Side-chain edits in a minibinder directed at isoprenyl transferase

The binder covers a surface of isoprenyl transferase built from helices, loops and a short stretch of strand, where hydrophobic side chains lie among charged groups and accessible backbone. Nothing here is measured: both the structures and the effects on binding are computational predictions.

Target sequence: MAVNKTDGAECTGGTAPRHIAFIMDGNGRWAKKRGMPREYGHVQGAKVFRRIVEYCGDIGIEIVTVYALSTENYAKRPKSEINAILNLFEEYLGDAERDAPSRDLRVCFIGDRSIFSPDIAERMSALERMTQNRGKRLNVAINYGGRAELVAAVNKLIAAGKKSVTEADLETALYTAGCPDPDIIVRTGAEMRMSNFLLWQSAYSELYFIDTLWPDFSEREVDKIIADYKGRKRRYGAAE

Starting minibinder, 65 residues: MIRRISRRRKQRALRLLRRAVVAGAASFLEAFDDMDEMLEALQTAEGPEEVKELFEERARRRRAS

Folding the sequences together gives this model.
């Protein structure tokens, strides 16, 4: 559901983030605590994902990126768990297709699409085309690996005739070309690992590693992180 | 405290990695099992050429084993 947000004036304070990225970890542990299979946690995590994306848009965040499935997890997790995640992704794709005519949200998929049937891959591409001019943006990293992205980007530039590359060149060849880098990266679930997420794009991001498991993650925690981020930017601007 | 220190080290490593990729290190990124292992290995490197040399040596050792 799209929520119209009308502000009469901009809030004072530190610089607001434009782009927040989430590593949505902890679904399996959340389910295990409840005596449930890991798939149950992924179902709850998908609900939280939708709620948090909507909330971020409602409070003025321009870009959200989420790590839905890494290449490492695709390779290493049991097939039943992977199939559950992919089924939830297809459910989301269907919801996004239904909502796209009335929702101001550009949807982009980053990652290696070779794991999908040609039909699903075409639906992903069609949604991207349909939404490409929308004001807010969601990037869904599905079967994504940051190292592979960088290698592919360099190879693409070499194939196009480049003898050497600049940072600007590389940025044109990434999945995220034309998208500002994340101001904030949040990882839930208590791990202090990047897990191959946005290897290039994260170099200047403020990193938040929090203990909350993704299914317990809330709007209040988004607010706390943004407030802390603004405080960090004010301190840097006031240094000296 | 430990979380703040590890975060700053990761940020430094990520910035250094950008410079190393521009310097030609991209083809060796897969010499590491994962990104976090790679970032830890970068903690003592001082510049992009040192990173490239580190990555090249790691790749050679993996091929030899």
């Amino acid at each position: 559901m799209a929520v119209n947000k009308t502000d009469g004036a901009e809030c004072t304070g530190g610089t607001a983030p434009r782009h927040i990225a989430f590593i949505m970890d902890g679904n399996g542990r959340w389910a295990k605590k409840r005596g449930m299979p890991r798939e149950y946690g992924h179902v709850q995590g998908a609900k939280v994902f939708r709620r948090i994306v909507e909330y971020c848009g409602d409070i003025g965040i321009e870009i959200v990126t989420v790590y839905a499935l890494s290449t490492e997890n695709y390779a290493k997790r049991p097939k039943s768990e992977i199939n559950a995640i992919l089924n939830l992704f297809e459910e989301y794709l269907g919801d996004a297709e239904r909502d796209a005519p009335s929702r101001d949200l550009r949807v982009c998929f980053i990652g290696d699409r070779s794991i999908f049937s040609p039909d699903i891959a075409e639906r992903m591409s069609a949604l991207e085309r349909m939404t490409q001019n929308r004001g807010k943006r969601l990037n869904v990293a599905i079967n994504y690996g940051g190292r592979a992205e960088l290698v592919a980007a360099v190879n693409k530039l070499i194939a196009a005739g480049k003898k050497s590359v600049t940072e600007a060149d590389l940025e044109t060849a990434l999945y995220t070309a034309g998208c500002p880098d994340p101001d904030i990266i949040v990882r839930t679930g208590a791990e202090m690992r990047m897990s191959n997420f946005l290897l290039w794009q994260s170099a200047y991001s403020e990193l938040y590693f929090i203990d909350t498991l993704w299914p317990d993650f809330s709007e209040r925690e988004v607010d706390k992180i943004i407030a802390d981020y603004k405080g960090r930017k004010r301190r840097y601007g006031a240094a000296e | 405290m430990i979380r703040r220190i590890s975060r700053r080290r990761k940020q430094r490593a990520l910035r250094l990695l950008r410079r190393a990729v521009v310097a030609g290190a991209a083809s060796f990124l897969e010499a590491f099992d994962d990104m976090d292992e790679m970032l830890e290995a970068l903690q003592t490197a001082e510049g992009p050429e040192e990173v490239k040399e580190l990555f090249e040596e790691r790749a050679r050792r993996r091929r030899a084993s």

The binder's first helix runs along the target from Phe209 and Leu207, past Leu199 and Trp200, to Glu167. Its second helix meets the target between Arg147 and Val154, and its third lies against the target's loop around Met194. In each step, a script applies one or more edits to the best design so far.

In step 1, R7E is predicted to be binding-neutral. Arg7, in the binder's first helix, rests against the target's Leu207 and near the positive charge of its Arg232. Glutamate keeps the Leu207 contact and removes the pairing of like charges, while contacts near the binder's N-terminus rearrange. Relieving the apparent repulsion brings no net benefit, and the starting design stays.

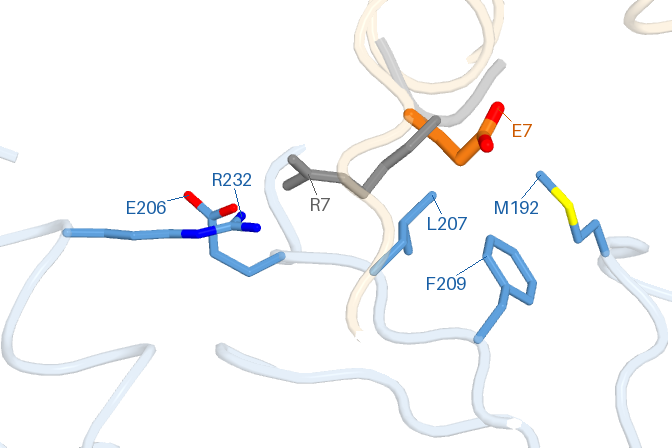
R7E beside the target's Leu207, Phe209 and Arg232, with the old side chain in gray, the new one in orange and target residues in blue. These views use one predicted model apiece and draw its polar contacts as dashes; the text counts only contacts that most of the models share.

Step 2 combines K10R, L14M, L29I and M35F, which appear in the model to compromise binding severely. The binder's Arg10 hydrogen-bonds to the target backbone at Ser202 and Ser205, whereas lysine reaches Met192 and Phe209. Its Met14 loses the target's Leu199 and Ser202, and its Ile29 loses Leu150 and Val151, while Phe35 keeps methionine's partners. The binder's Gln11 and Arg15 also give up their bonds to the target backbone. Poorer hydrophobic packing may contribute, but no single edit can be blamed, and all are discarded.

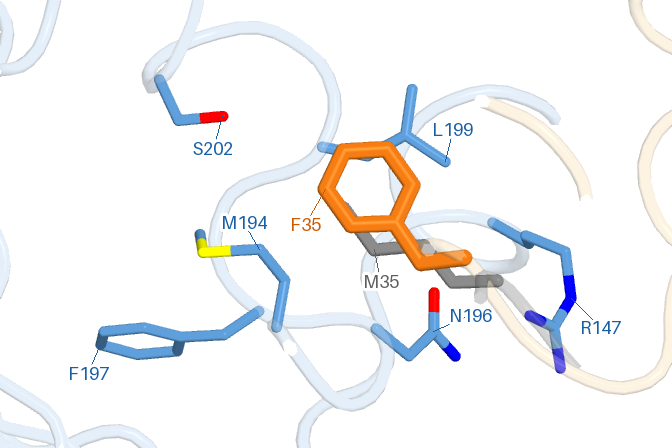
M35F with the target's Arg147, Met194, Asn196 and Leu199.

With F28L, in step 3, the binder is predicted to outperform the best design so far. Neither phenylalanine nor leucine at this second-helix position touches the target consistently, so the contacts do not explain the gain. Leu28 is carried forward.

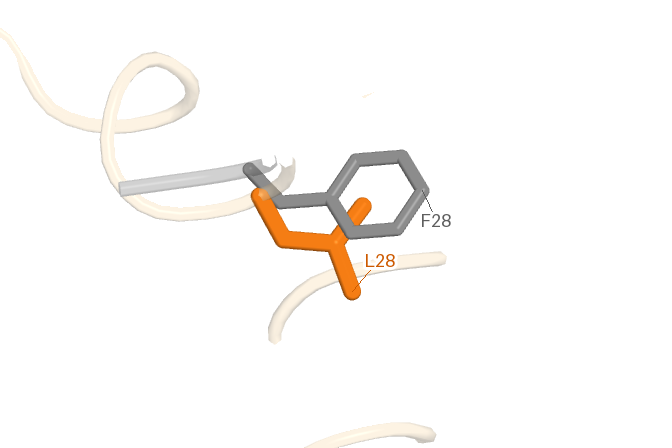
F28L, with no target residue near enough to be drawn.

After E40R in step 4, predicted affinity is greatly reduced. Glu40, in the binder's third helix, has no lasting contact with the target, yet the variant cannot be placed reliably on it. The charge reversal might disturb the binder's own electrostatics, though the contacts offer no explanation. Glu40 stays.

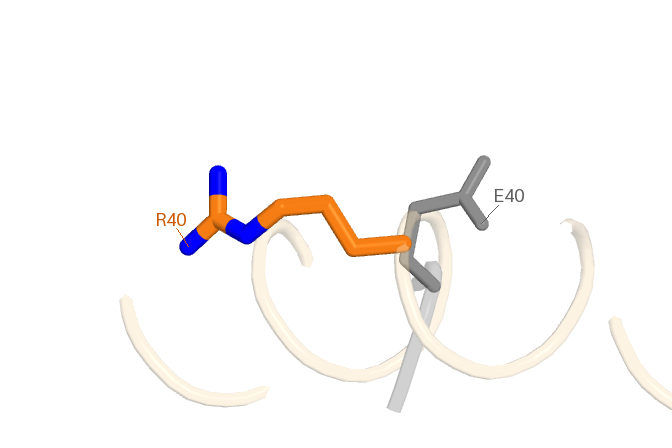
E40R laid onto the earlier design's pose, with no target residue near enough to be drawn.

In step 5, A20V, D33E, M35P and R58Y together are predicted to enhance affinity. Binder positions 20 and 58, in the first and fourth helices, engage the target neither before nor after. Loop position 33 bonds to the target's Arg147 through its backbone, which glutamate can do as well as aspartate. Pro35 keeps the target's Arg147 and Asn196 but leaves Leu199; it sits at the start of the third helix, where proline's rigid ring is generally well tolerated.

Elsewhere, the binder's Leu14, Leu17 and Glu30 gain contact with the target's Met194, Leu150 and Val151, respectively. Its Leu29 parts from the target's Leu150, and its Asp34 loses a salt bridge to Arg193. The credit cannot be divided among the four edits, and all are kept.

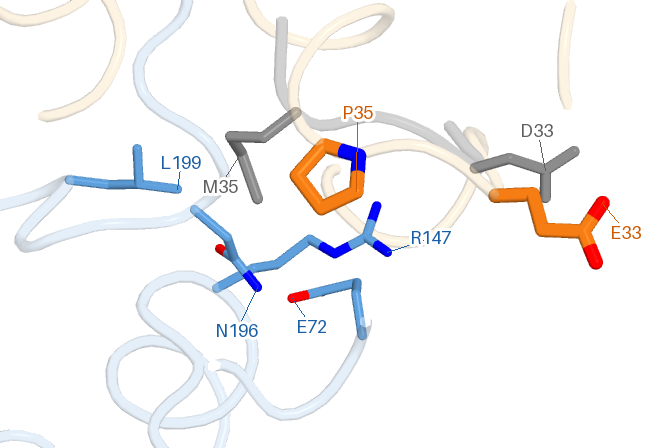
M35P and D33E with the target's Glu72, Arg147, Asn196 and Leu199.

For Q11E, R18K, P35L and D36P in step 6, the computed verdict is strongly detrimental. No dependable bound arrangement emerges, so only the earlier contacts offer clues. The binder's Arg18 forms salt bridges with the target's Glu167, Glu171 and Asp181, which lysine may be unable to span. Proline at binder position 36 removes the carboxylate that pairs with the target's Arg193, and Glu11 puts a charge where glutamine bonds to the target's Ser205 backbone. Any of these, or the loss of Pro35, could matter, and none is kept.

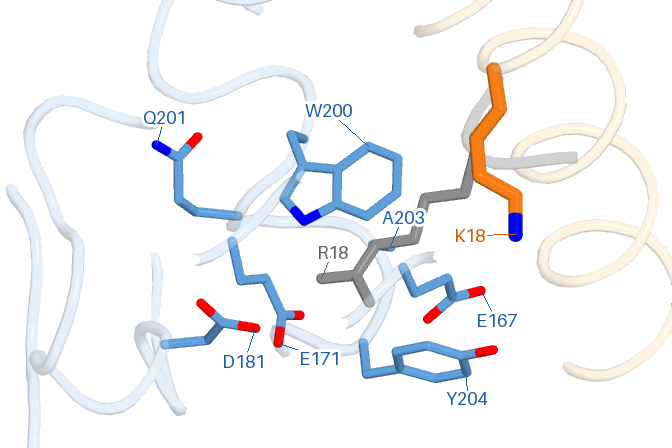
R18K laid onto the earlier design's pose, near the target's Glu167, Glu171, Asp181 and Trp200.

Step 7 brings Q11M, L17M, V21P and L29D, together a large predicted loss for binding. The variant's position on the target is uncertain. Proline may distort the first helix where the binder's Val21 meets the target's Trp200, and Met11 lacks glutamine's hydrogen-bonding amide. The other edits replace binder leucines that lie against the target's Leu150 and Leu199 (position 17) and Arg147 (position 29). These effects cannot be separated, and the set is dropped.

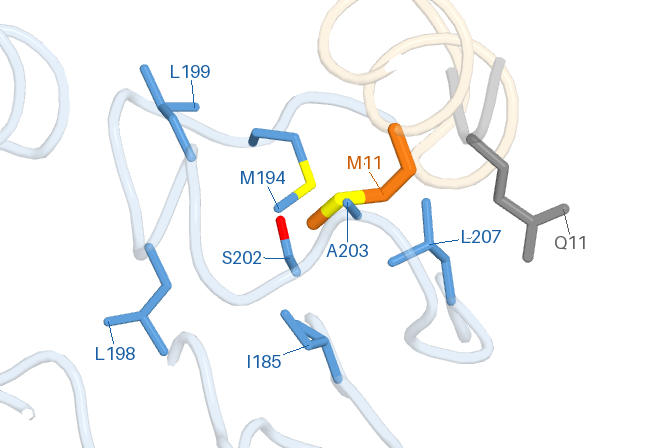
Q11M laid onto the earlier design's pose, near the target's Ser202, Ala203 and Leu207.

In step 8, K10L and V51A appear to boost modelled binding. The binder's Lys10 bonds to the target's Met192 backbone and touches Phe209. Leucine gives up that bond and nestles among the target's Met194, Leu207 and Phe209, a nonpolar patch that plausibly suits it better. The binder's Leu29 also regains the target's Leu150, while its Arg3 and Glu33 lose polar links to Asp211 and Arg147. Position 51, in the fourth helix, makes no regular target contact, so Leu10 is the likelier cause, although it is not tested alone. Both edits are carried forward.

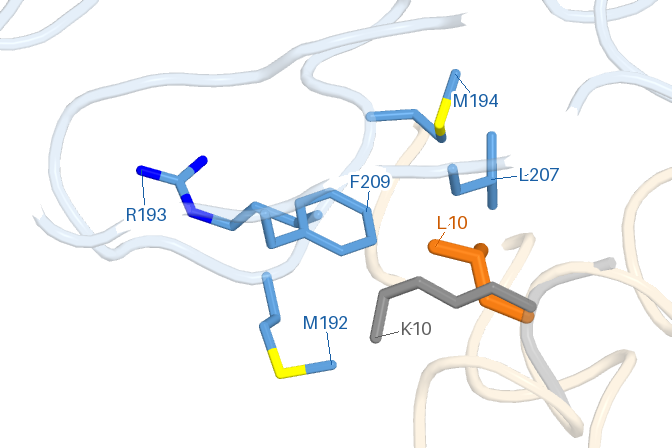
K10L with the target's Met192, Met194, Leu207 and Phe209.

With S27P and R62K, in step 9, the binder is expected to perform like the best design so far. These positions, in the second and fourth helices, have no persistent target partners in either form, which fits the lack of effect. Neither edit is adopted.

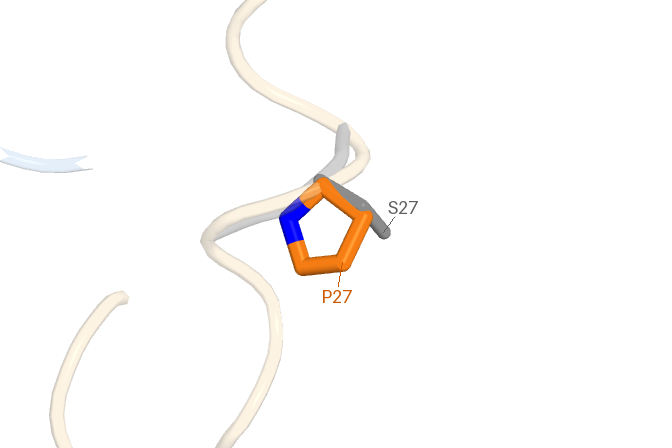
S27P, with no target residue close enough to show.

After L10K, V22E, P35L and D36E in step 10, computed affinity falls sharply, and the model finds no convincing placement. Lysine returns a charge to the nonpolar patch around the target's Phe209, while the binder's Glu22 may be repelled by the target's Glu167, against which valine rests. The remaining edits alter the start of the third helix, beside the target's Asn196 and Arg193. The individual contributions are unknown, and all four edits are rejected.

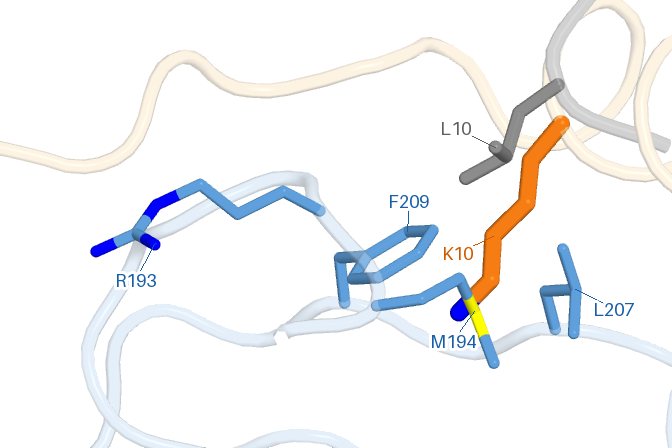
L10K laid onto the earlier design's pose, near the target's Arg193, Met194, Leu207 and Phe209.

In step 11, R18Y is predicted to reduce affinity greatly relative to the best design so far. Arg18, in the binder's first helix, pairs with the target's Glu167, Glu171 and Asp181, bonds to the Trp200 backbone, and lies along Trp200, Ala203 and Tyr204. Tyrosine touches Glu167, Trp200 and Ala203, but the salt bridges and hydrogen bond vanish and the binder shifts. This isolated edit suggests that packing cannot replace a positive, hydrogen-bonding group at this acidic site. Arg18 stays.

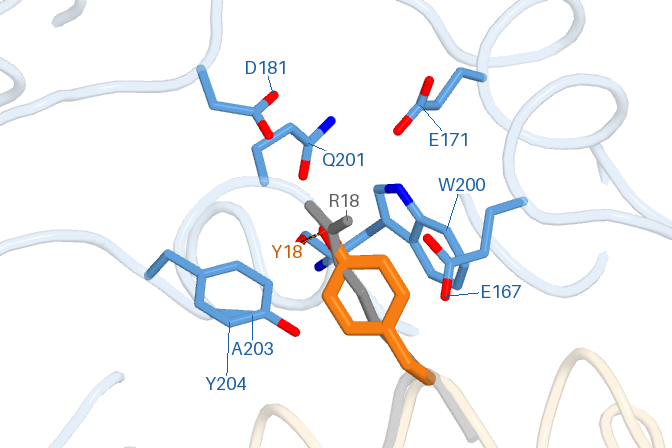
R18Y with the target's Glu167, Glu171, Asp181, Trp200 and Ala203.

I2M, in step 12, is computed to be binding-neutral. Neither side chain at this position in the binder's N-terminal loop settles on the target. The neighbouring Arg3 recovers its salt bridge with the target's Asp211 without evident benefit, and Ile2 remains.

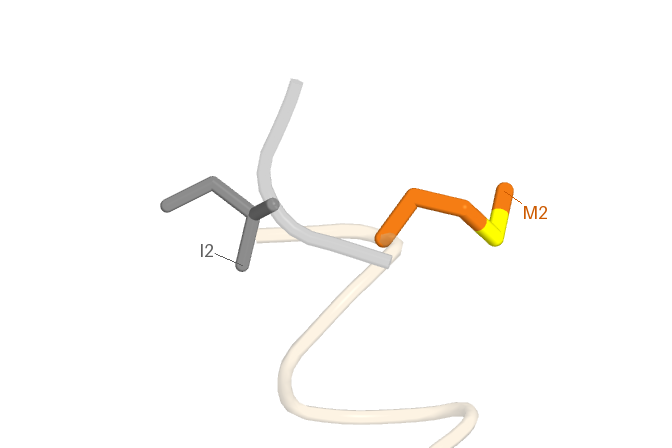
I2M, with the old binder laid onto the new pose and no target residue close enough to show.

Step 13 joins R7L, Q11L, R15V and P35G, which appear to weaken predicted binding severely and leave the bound arrangement unresolved. Beforehand, the binder's Arg7, Gln11 and Arg15 hydrogen-bond to the target backbone at Leu207, Ser205 and Ala203, respectively. Nonpolar side chains cannot supply these bonds, and glycine may loosen the start of the third helix. Either effect could contribute, and the edits are discarded.

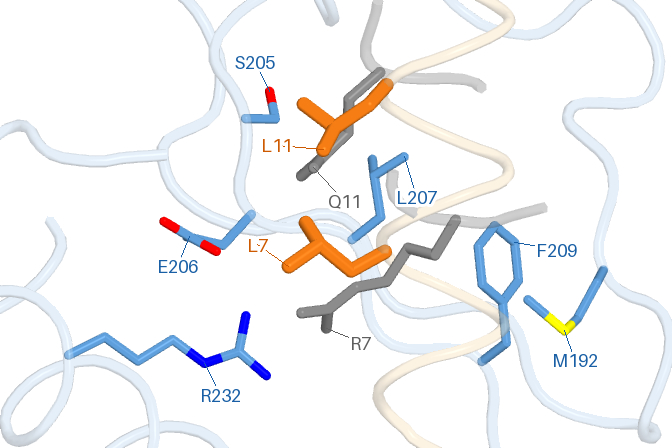
R7L and Q11L laid onto the earlier design's pose, near the target's Ser205, Leu207, Phe209 and Arg232.

With I5L and T44E, in step 14, the modelled binder performs about as well as the best design so far. These first- and third-helix positions lack stable target contacts both before and after. The binder's Arg3 gains its salt bridge to the target's Asp211, while its Arg7 loses touch with Phe209. Neither edit is retained.

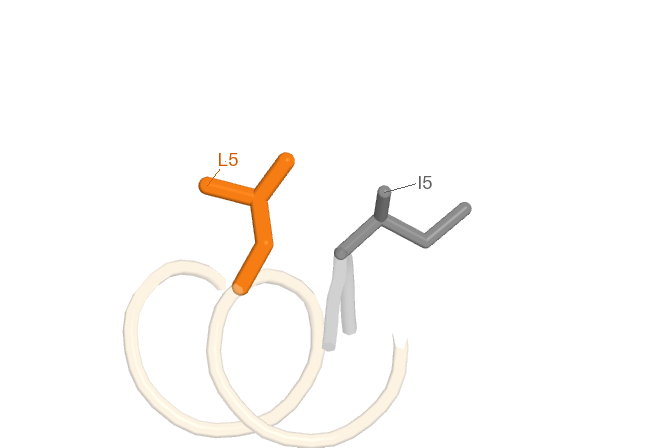
I5L, with no target residue near enough to be drawn.

After L14Y and A26G in step 15, predicted affinity is much lower. The binder's Tyr14 keeps leucine's contacts with the target's Met194 and Leu199 and adds Ser202 and Ala203, whereas its Gly26 loses alanine's contact with Val154. The binder's Leu29 gains the target's Val151, and its Leu39 loses Met194. A bulkier, more polar ring may fit poorly despite touching more residues, or glycine may weaken the second helix and its packing. Both edits are dropped.

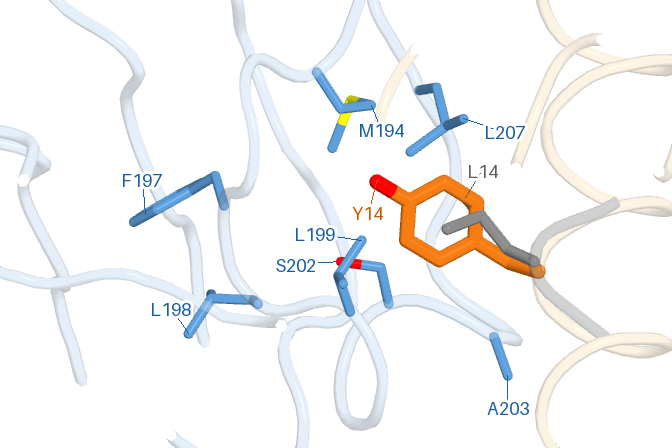
L14Y with the target's Met194, Leu199, Ser202 and Ala203.

The best design overall is that of step 8, which carries K10L, A20V, F28L, D33E, M35P, V51A and R58Y and is predicted to bind far better than the starting design.

Final sequence: MIRRISRRRLQRALRLLRRVVVAGAASLLEAFEDPDEMLEALQTAEGPEEAKELFEEYARRRRAS

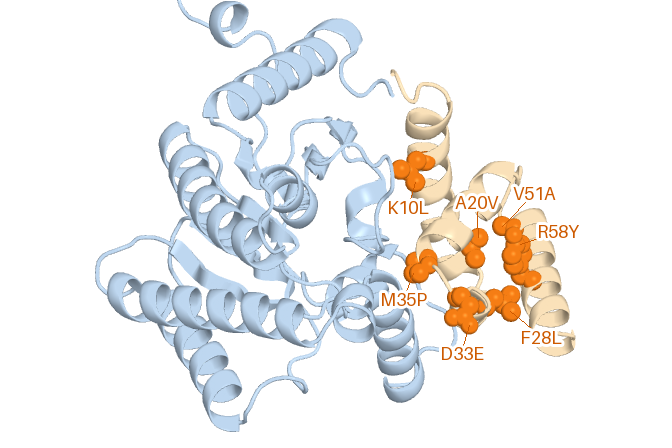
The final complex, with the target in pale blue, the binder in pale orange and side chains that differ from the start as orange spheres.

Against this target, the predictions favor a first helix that combines nonpolar packing with well-placed polar groups. The clearest preference is for arginine at binder position 18, facing the target's Glu167, Glu171 and Asp181. Combined edits suggest, less directly, leucines at binder positions 10 and 14 for the target's Met194, Leu199, Leu207 and Phe209, and hydrogen-bond donors at 11 and 15 for its backbone. The binder's Val21, Val22, Ala26 and Leu29 extend the nonpolar contact, its Pro35 sits against the target's Arg147 and Asn196, and its Asp36 pairs with Arg193.

The predictions disfavor tyrosine at binder position 18 and arginine at 40, along with sets of edits that strip the first helix of its donors, put acids at 22 or 29, or place proline at 21 or glycine at 26. The edits tried at binder positions 2, 5, 27, 44 and 62 matter little, but the results at 28 and 40 show that a residue without steady target contacts can still change predicted binding.